Q: An arginine stands out on one strand of this site, followed by alternating nonpolar residues and lysines, with a helix alongside. The target is an archaeal nucleoside-diphosphate kinase: MEFTFVYIKPDAVSRKVAHDVLQDLLDNGIEILRIKVKKMSLEEAEKLYEMHKGKDFYEALLKYVTSDKVVLMKAYGKNIVKRVREVIGATDPSKAKEGTIRRKYGIGLKDGIIYNAIHAADSIENAEREAKIFFEY

The starting binder is a nanobody: QVQLQESGGGLVQPGGSLRLSCIASGRTSGLLSIGWFRQVPGKERTFVSGILVVLGSIYYVNSVKGRFTISRDRAKNTVYLQMNSLKPEDTAVYYCAATYPGSDEDYWGQGTQVTVSS

Co-folded model of the target and the binder:
Amino acid sequence: MEFTFVYIKPDAVSRKVAHDVLQDLLDNGIEILRIKVKKMSLEEAEKLYEMHKGKDFYEALLKYVTSDKVVLMKAYGKNIVKRVREVIGATDPSKAKEGTIRRKYGIGLKDGIIYNAIHAADSIENAEREAKIFFEY
Amino acid sequence: QVQLQESGGGLVQPGGSLRLSCIASGRTSGLLSIGWFRQVPGKERTFVSGILVVLGSIYYVNSVKGRFTISRDRAKNTVYLQMNSLKPEDTAVYYCAATYPGSDEDYWGQGTQVTVSS
């Protein structure tokens, strides 16, 4: 019994494939506790990506993730952190396995930014930290 | 600021139907999303069906596809959940939830009980 943090990224929203991404999550049996559509604030983006502060791509990353609305989710279930990451596939779309969301809807790397349609927390600890940025509990 | 009021729950036999309503009042302009969640005692409240207005799309979890239909009457600020072919597993408190611009909080109704028993 655990939760994870997931969000559909601005490039998927702007390309009008966010509905396909969300439907794939639901079709894979991912249960959702919270779902929110909003434009991420700069403060939220800075907190989410604080580990990248100081890197060459950091400012471009912040500009990207605040560029359009996102779909924020808190998902729930047994082994949900691992299960969601298996459903979405490898971070680099070109390396993601066939049938995964990132393989289907991800674009790739451009100017240090990975355009891979969707984010999911990589650990239970990061799921808790990231969810607290956007959801109160 | 926004209030959501559910109605339409009740006791029904397996295979029966119910129609839930969620009426929104207050500062209701700019609706981003609205939908239904359900909760069984001792478990988390989980998504059932929703309208993500900014995406222009409707969603259902697999367990209710083909049986439940979500719809919206904009003139009445009301969202409906038509529930057909009800099963004992659908027994839960059903909550309406919505999101609006300028708020980090979801708005929730008080819930309406649906009980499916033979």

How do they meet?

A: The binder's CDR3 faces target R34, K36 and K38, while CDR2 and part of the framework cover the neighboring strands and the helix bearing H19, L22 and L26. Numbering is sequential along each chain, with no antibody scheme. All structures and binding effects here are model predictions, not experimental results.

Q: What does the first candidate, D106E in CDR3, do?

A: It is predicted to bind more tightly. Aspartate already forms a salt bridge with target R34; glutamate keeps it and also rests against the arginine, probably thanks to its extra methylene. This becomes the working design.

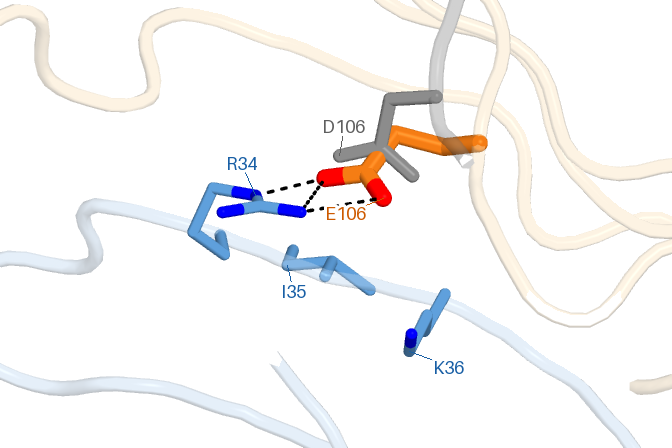
D106E beside target R34, I35 and K36, with the old side chain gray, the new one orange and target residues blue. Each close-up shows one of several predicted models, with close polar atoms joined by dashes; only those that persist from model to model count as bonds in the text.

Q: What about L55E in CDR2, with T99W and E106W in CDR3?

A: Predicted binding is greatly reduced. Binder L55 lies against target A18 and V71, whereas glutamate only grazes A18 and H19. W99 trades contact with target V37 for a hydrogen bond to the I35 backbone, and W106 touches R34 and I35 but cannot form the salt bridge. Any of the three could contribute.

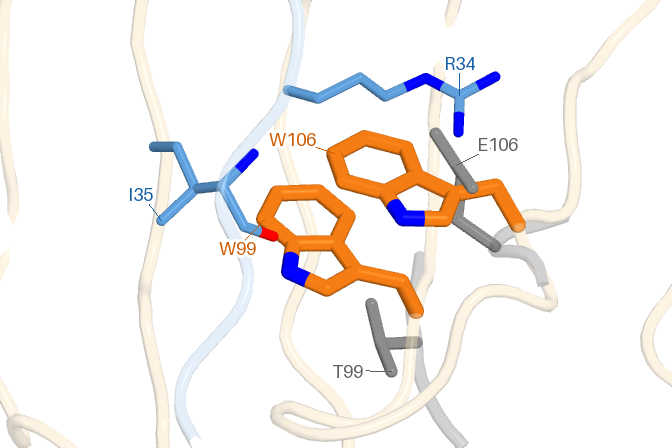
E106W and T99W near target R34 and I35, with the old binder superimposed on the new pose.

Q: And L52T alone, in CDR2?

A: This candidate is predicted to bind far more weakly. Leucine nestles against target L22, while threonine makes no lasting contact, and binder L32, F37 and V54 lose contacts too. The shorter, more polar side chain probably leaves a nonpolar patch uncovered.

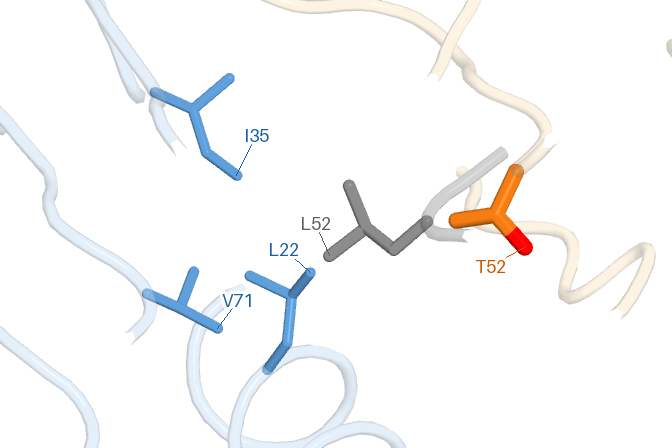
L52T with target L22, I35 and V71.

Q: How do S33R in CDR1, Y59N in CDR2 and E106Y fare together?

A: Predicted binding is sharply reduced, and the complex has no reliable arrangement, so the new contacts are unknown. In the working design, S33 skims target V37, Y59 covers H19, L22 and L26, and E106 pairs with R34. Which replacement matters most is unresolved.

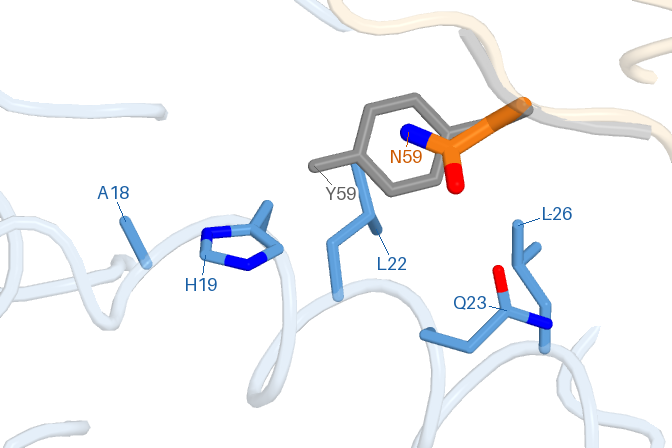
Y59N, overlaid on the earlier design's pose, with target A18, H19, L22, Q23 and L26.

Q: What happens with L32A in CDR1, plus L52N and S57R in CDR2?

A: The binder is predicted to bind much more weakly. A32 gives up leucine's contacts with target V37 and K69, and N52 leaves L22 and only brushes V37. R57 touches target H19, as serine does. Losing two nonpolar side chains is a plausible cause, consistent with L52T.

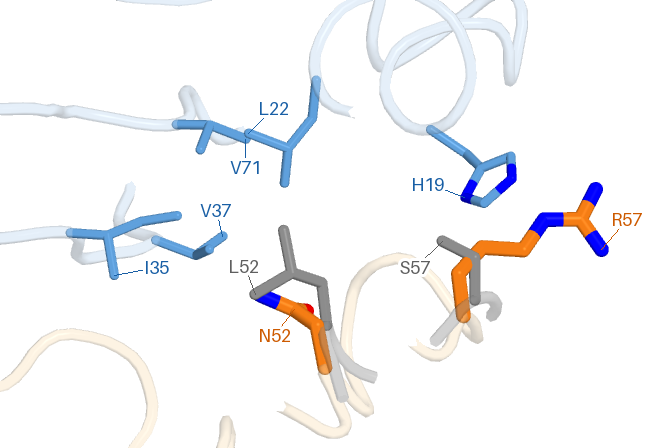
L52N and S57R among target H19, L22, I35, V37 and V71.

Q: What does T99N do by itself?

A: Predicted binding is essentially unchanged. The side chain's contact moves from target V37 to K36, and binder L52 picks up V37, while binder E105 loses a salt bridge to K36. The gains and losses may cancel. The working design keeps T99.

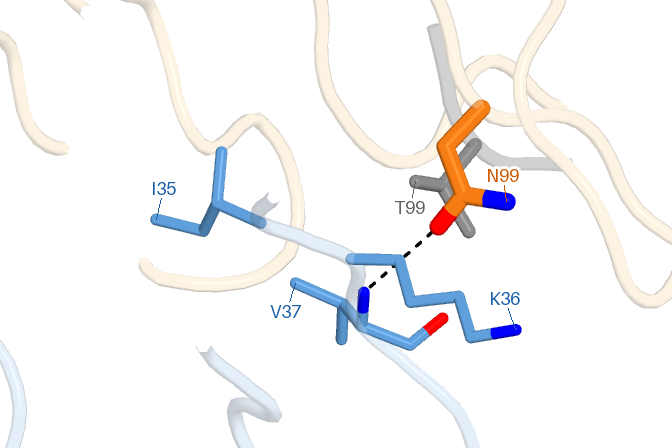
T99N next to target I35, K36 and V37.

Q: And the CDR2 pair L52F and L55V?

A: That candidate is predicted to bind more weakly. F52 keeps target L22 and adds I35 and V37, while V55 keeps A18 but loses V71. Binder F37 also parts from target L33. The ring may fit awkwardly or the valine may be too short; touching more residues need not mean fitting better.

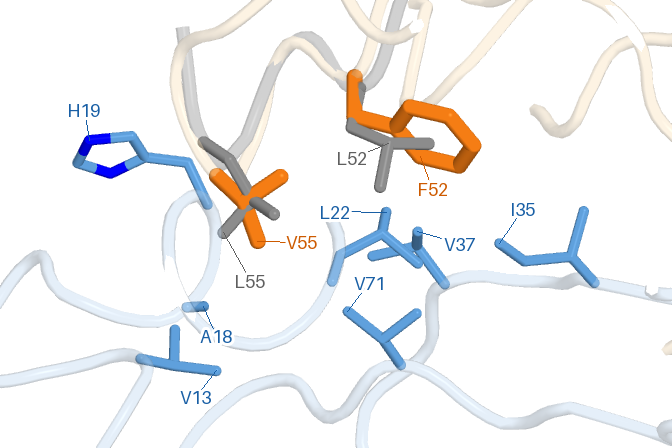
L52F and L55V with target V13, A18, H19, L22, I35, V37 and V71.

Q: What comes of L32R with E106Y?

A: Predicted binding is heavily reduced. R32 loses leucine's hold on target V37 and K69, perhaps repelled by the lysine. Y106 lies against target R34 and hydrogen-bonds to the I35 backbone, but the salt bridge is gone. Both replacements make the binder more positive opposite a basic surface.

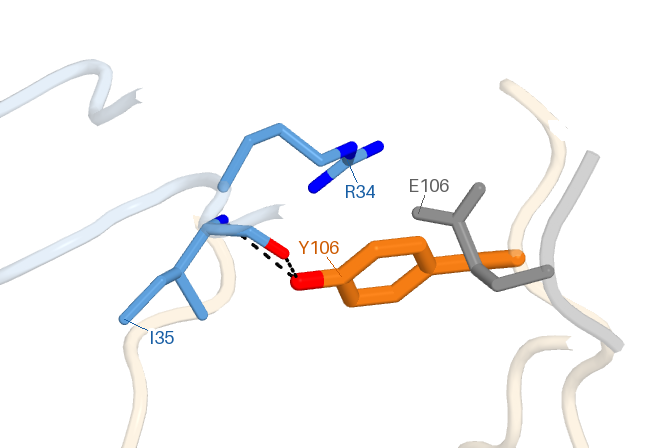
E106Y by target R34 and I35, with the old binder superimposed on the new pose.

Q: How about Y59D alone?

A: It is predicted to bind far more weakly, with no dependable pose. Tyrosine spans target H19, L22 and L26. A short carboxylate there would have to shed water beside two leucines, a likely cost, though no trustworthy structure shows it.

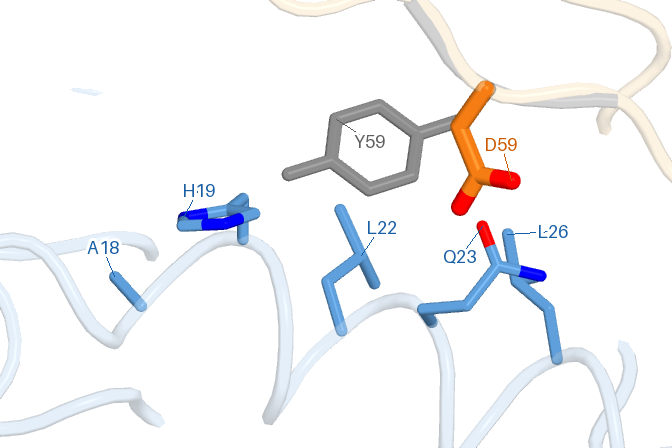
Y59D, overlaid on the earlier design's pose, near target A18, H19, L22, Q23 and L26.

Q: What if S33A, T99N and the CDR3 replacement E105L come together?

A: Predicted binding is improved. A33, like serine, only skims target V37. N99 rests on K36 and now hydrogen-bonds to the V37 backbone. L105 has no steady contact, giving up glutamate's salt bridges to target R34 and K36 but also its closeness to the like-charged E136. The new bond and relief from repulsion may both help, though no single replacement can be credited. All three enter the working design.

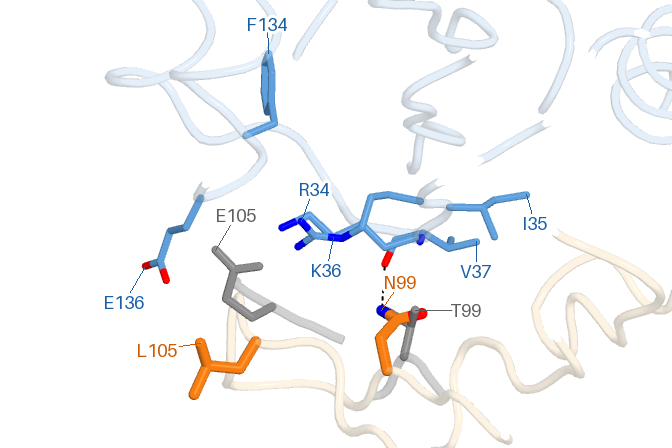
T99N and E105L with target R34, I35, K36, V37, F134 and E136.

Q: What about L55P with D104S, in CDR3?

A: Predicted binding stays about the same. Proline keeps leucine's contact with target A18 and adds H19. S104 retains the backbone hydrogen bond to target K36, losing both the K38 salt bridge and an unfavorable approach to target E44, which may offset each other. Neither replacement is kept.

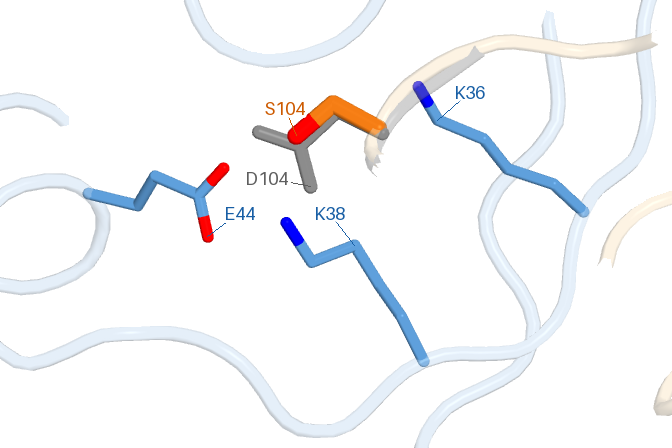
D104S near target K36, K38 and E44.

Q: And Y59G with D104E?

A: Again, predicted binding is much as before. Glycine only grazes target L22, Q23 and L26, where tyrosine covers the helix. E104 keeps the backbone bond to target K36 without aspartate's pairing with K38 or closeness to E44. The contacts do not explain why losing the ring is tolerated, but Y59D may suffer more from its charge than from the missing ring. The working design stands.

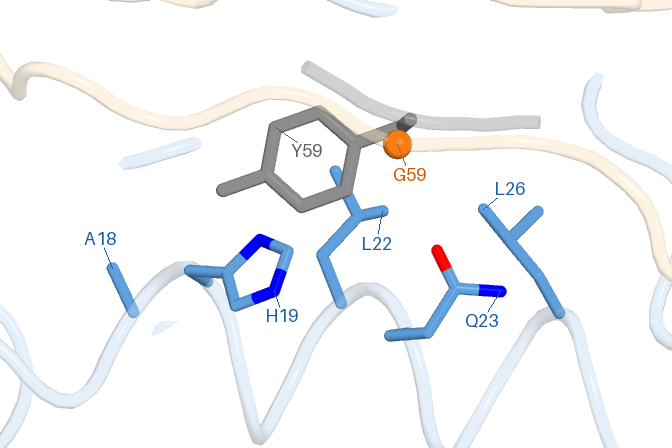
Y59G facing target A18, H19, L22, Q23 and L26.

Q: What does E106F do on its own?

A: The candidate is predicted to bind much more weakly, and its placement on the target is uncertain. E106 pairs with target R34 and lies along K36, while phenylalanine offers bulk without charge. This suggests that the aromatic replacements at 106 also hurt the earlier combinations.

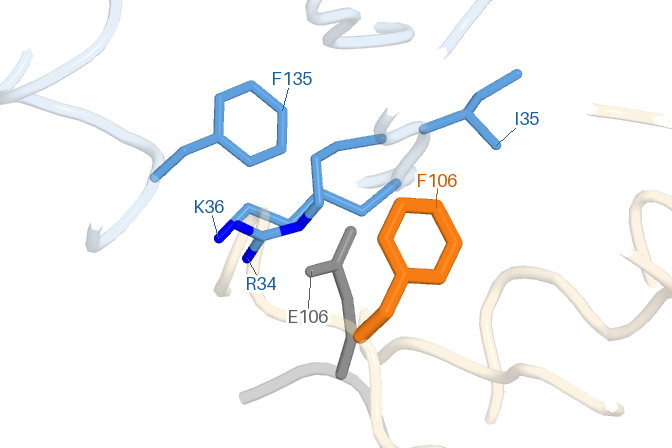
E106F, overlaid on the earlier design's pose, with target R34, I35, K36 and F135.

Q: How does L32D fare with E106D?

A: Predicted binding is greatly reduced. D32 scarcely reaches target V37, which leucine rests on, and D106 scarcely reaches R34, losing the salt bridge and the K36 contact. Binder N99 also lets go of target K36 and V37. Shortening both side chains appears to loosen this stretch of the interface.

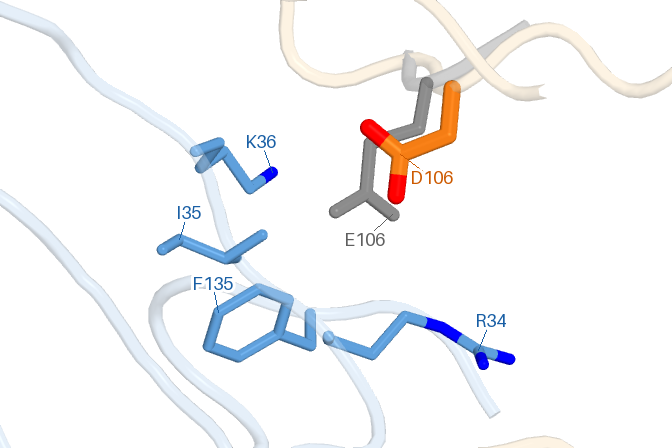
E106D alongside target R34, I35, K36 and F135.

Q: And E106D paired with N99T?

A: This one is predicted to bind more weakly. D106 keeps the salt bridge to target R34 but loses K36. T99 lacks asparagine's hydrogen bond to the V37 backbone and only brushes the strand. As in the first candidate, charge alone seems insufficient at 106, although position 99 may share the blame.

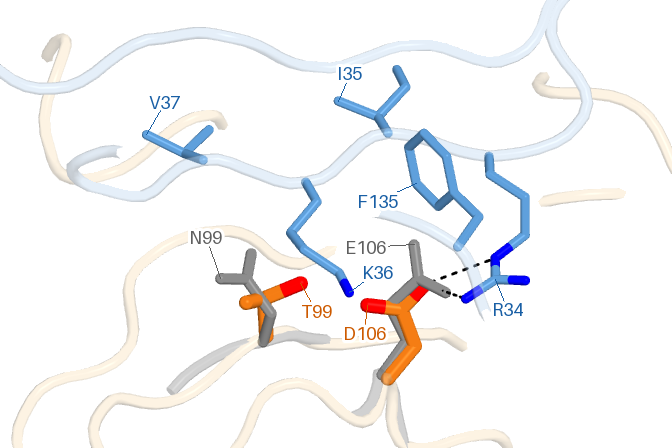
E106D and N99T with target R34, I35, K36, V37 and F135.

Q: What about A33S with N99T?

A: Predicted binding is reduced. Either residue at 33 makes only slight contact with target V37. T99 still touches K36, but the bond to the V37 backbone disappears. Since L105 remains, E105L alone seems not to account for the earlier gain; A33, N99 or both contribute.

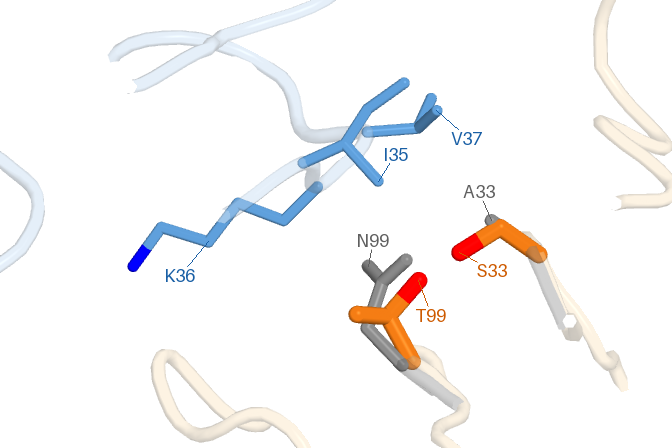
N99T and A33S beside target I35, K36 and V37.

Q: What follows from Y59M with P101E, in CDR3?

A: The binder is predicted to bind more tightly. Methionine, flexible and nonpolar, covers target H19, L22 and L26 as tyrosine does. Proline has no steady contact, whereas E101 forms a salt bridge with target K69. That new pair is a plausible source of the gain, but neither replacement is tested alone. Both join the working design.

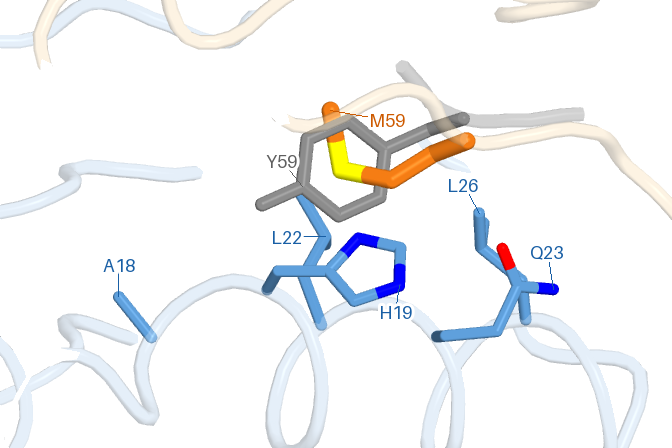
Y59M against target A18, H19, L22, Q23 and L26.

Q: And S57Q, in CDR2?

A: Predicted binding is effectively unchanged. Glutamine keeps serine's contact with target H19 and adds a hydrogen bond to it. That bond may merely replace one with water, or be offset by the cost of fixing a longer side chain. S57 stays.

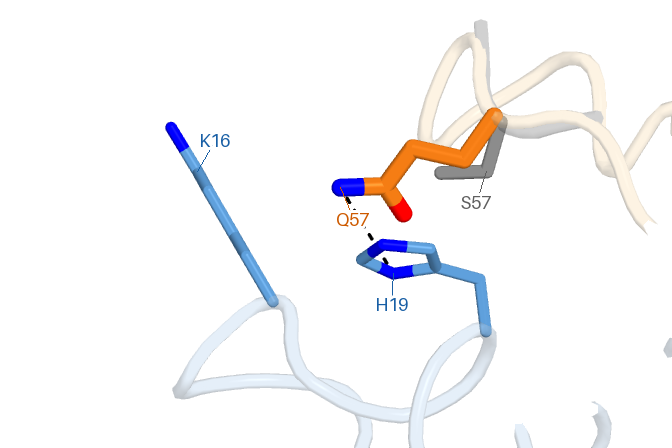
S57Q near target K16 and H19.

Q: Which design comes out best overall?

A: The one carrying S33A, Y59M, T99N, P101E, E105L and D106E. It is predicted to bind far more tightly than the starting nanobody, and its interface is modelled with confidence. Its sequence is: QVQLQESGGGLVQPGGSLRLSCIASGRTSGLLAIGWFRQVPGKERTFVSGILVVLGSIMYVNSVKGRFTISRDRAKNTVYLQMNSLKPEDTAVYYCAANYEGSDLEYWGQGTQVTVSS

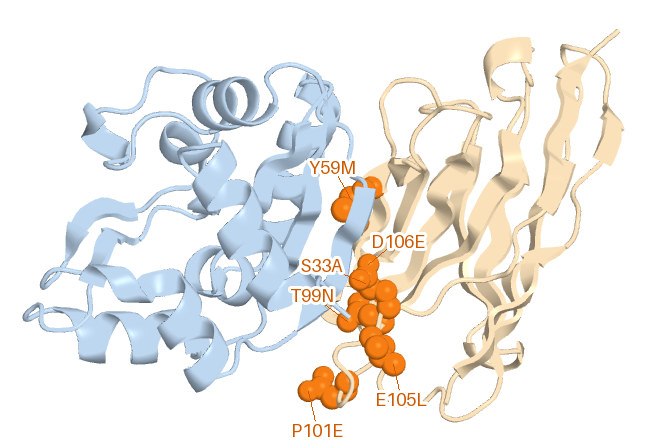
The whole final complex, with the target pale blue, the binder pale orange and the side chains that differ from the start as orange spheres.

Q: So what does this target want from a binder?

A: The predictions favor well-placed acids facing its basic residues. The clearest case is glutamate at binder 106, long enough to pair with target R34 while lying against K36 and F135. E101 opposite target K69 and N99 bonding to the V37 backbone belong to favorable combinations. Acids do not help everywhere: position 105, near target E136, does well without one, and 104 tolerates serine.

They also favor nonpolar side chains nearby: leucine at 52, methionine or tyrosine at 59 over target H19, L22 and L26, and probably leucine at 32 against V37 and K69, though 32 changes only in combinations. The framework supplies contacts that no replacement tests, with binder F47 bonding backbone to backbone with target I32 and binder K65 pairing with target D27.

The predictions argue against aromatic rings or the shorter aspartate at 106, small polar residues at 52, aspartate at 59, and probably charged residues at 32.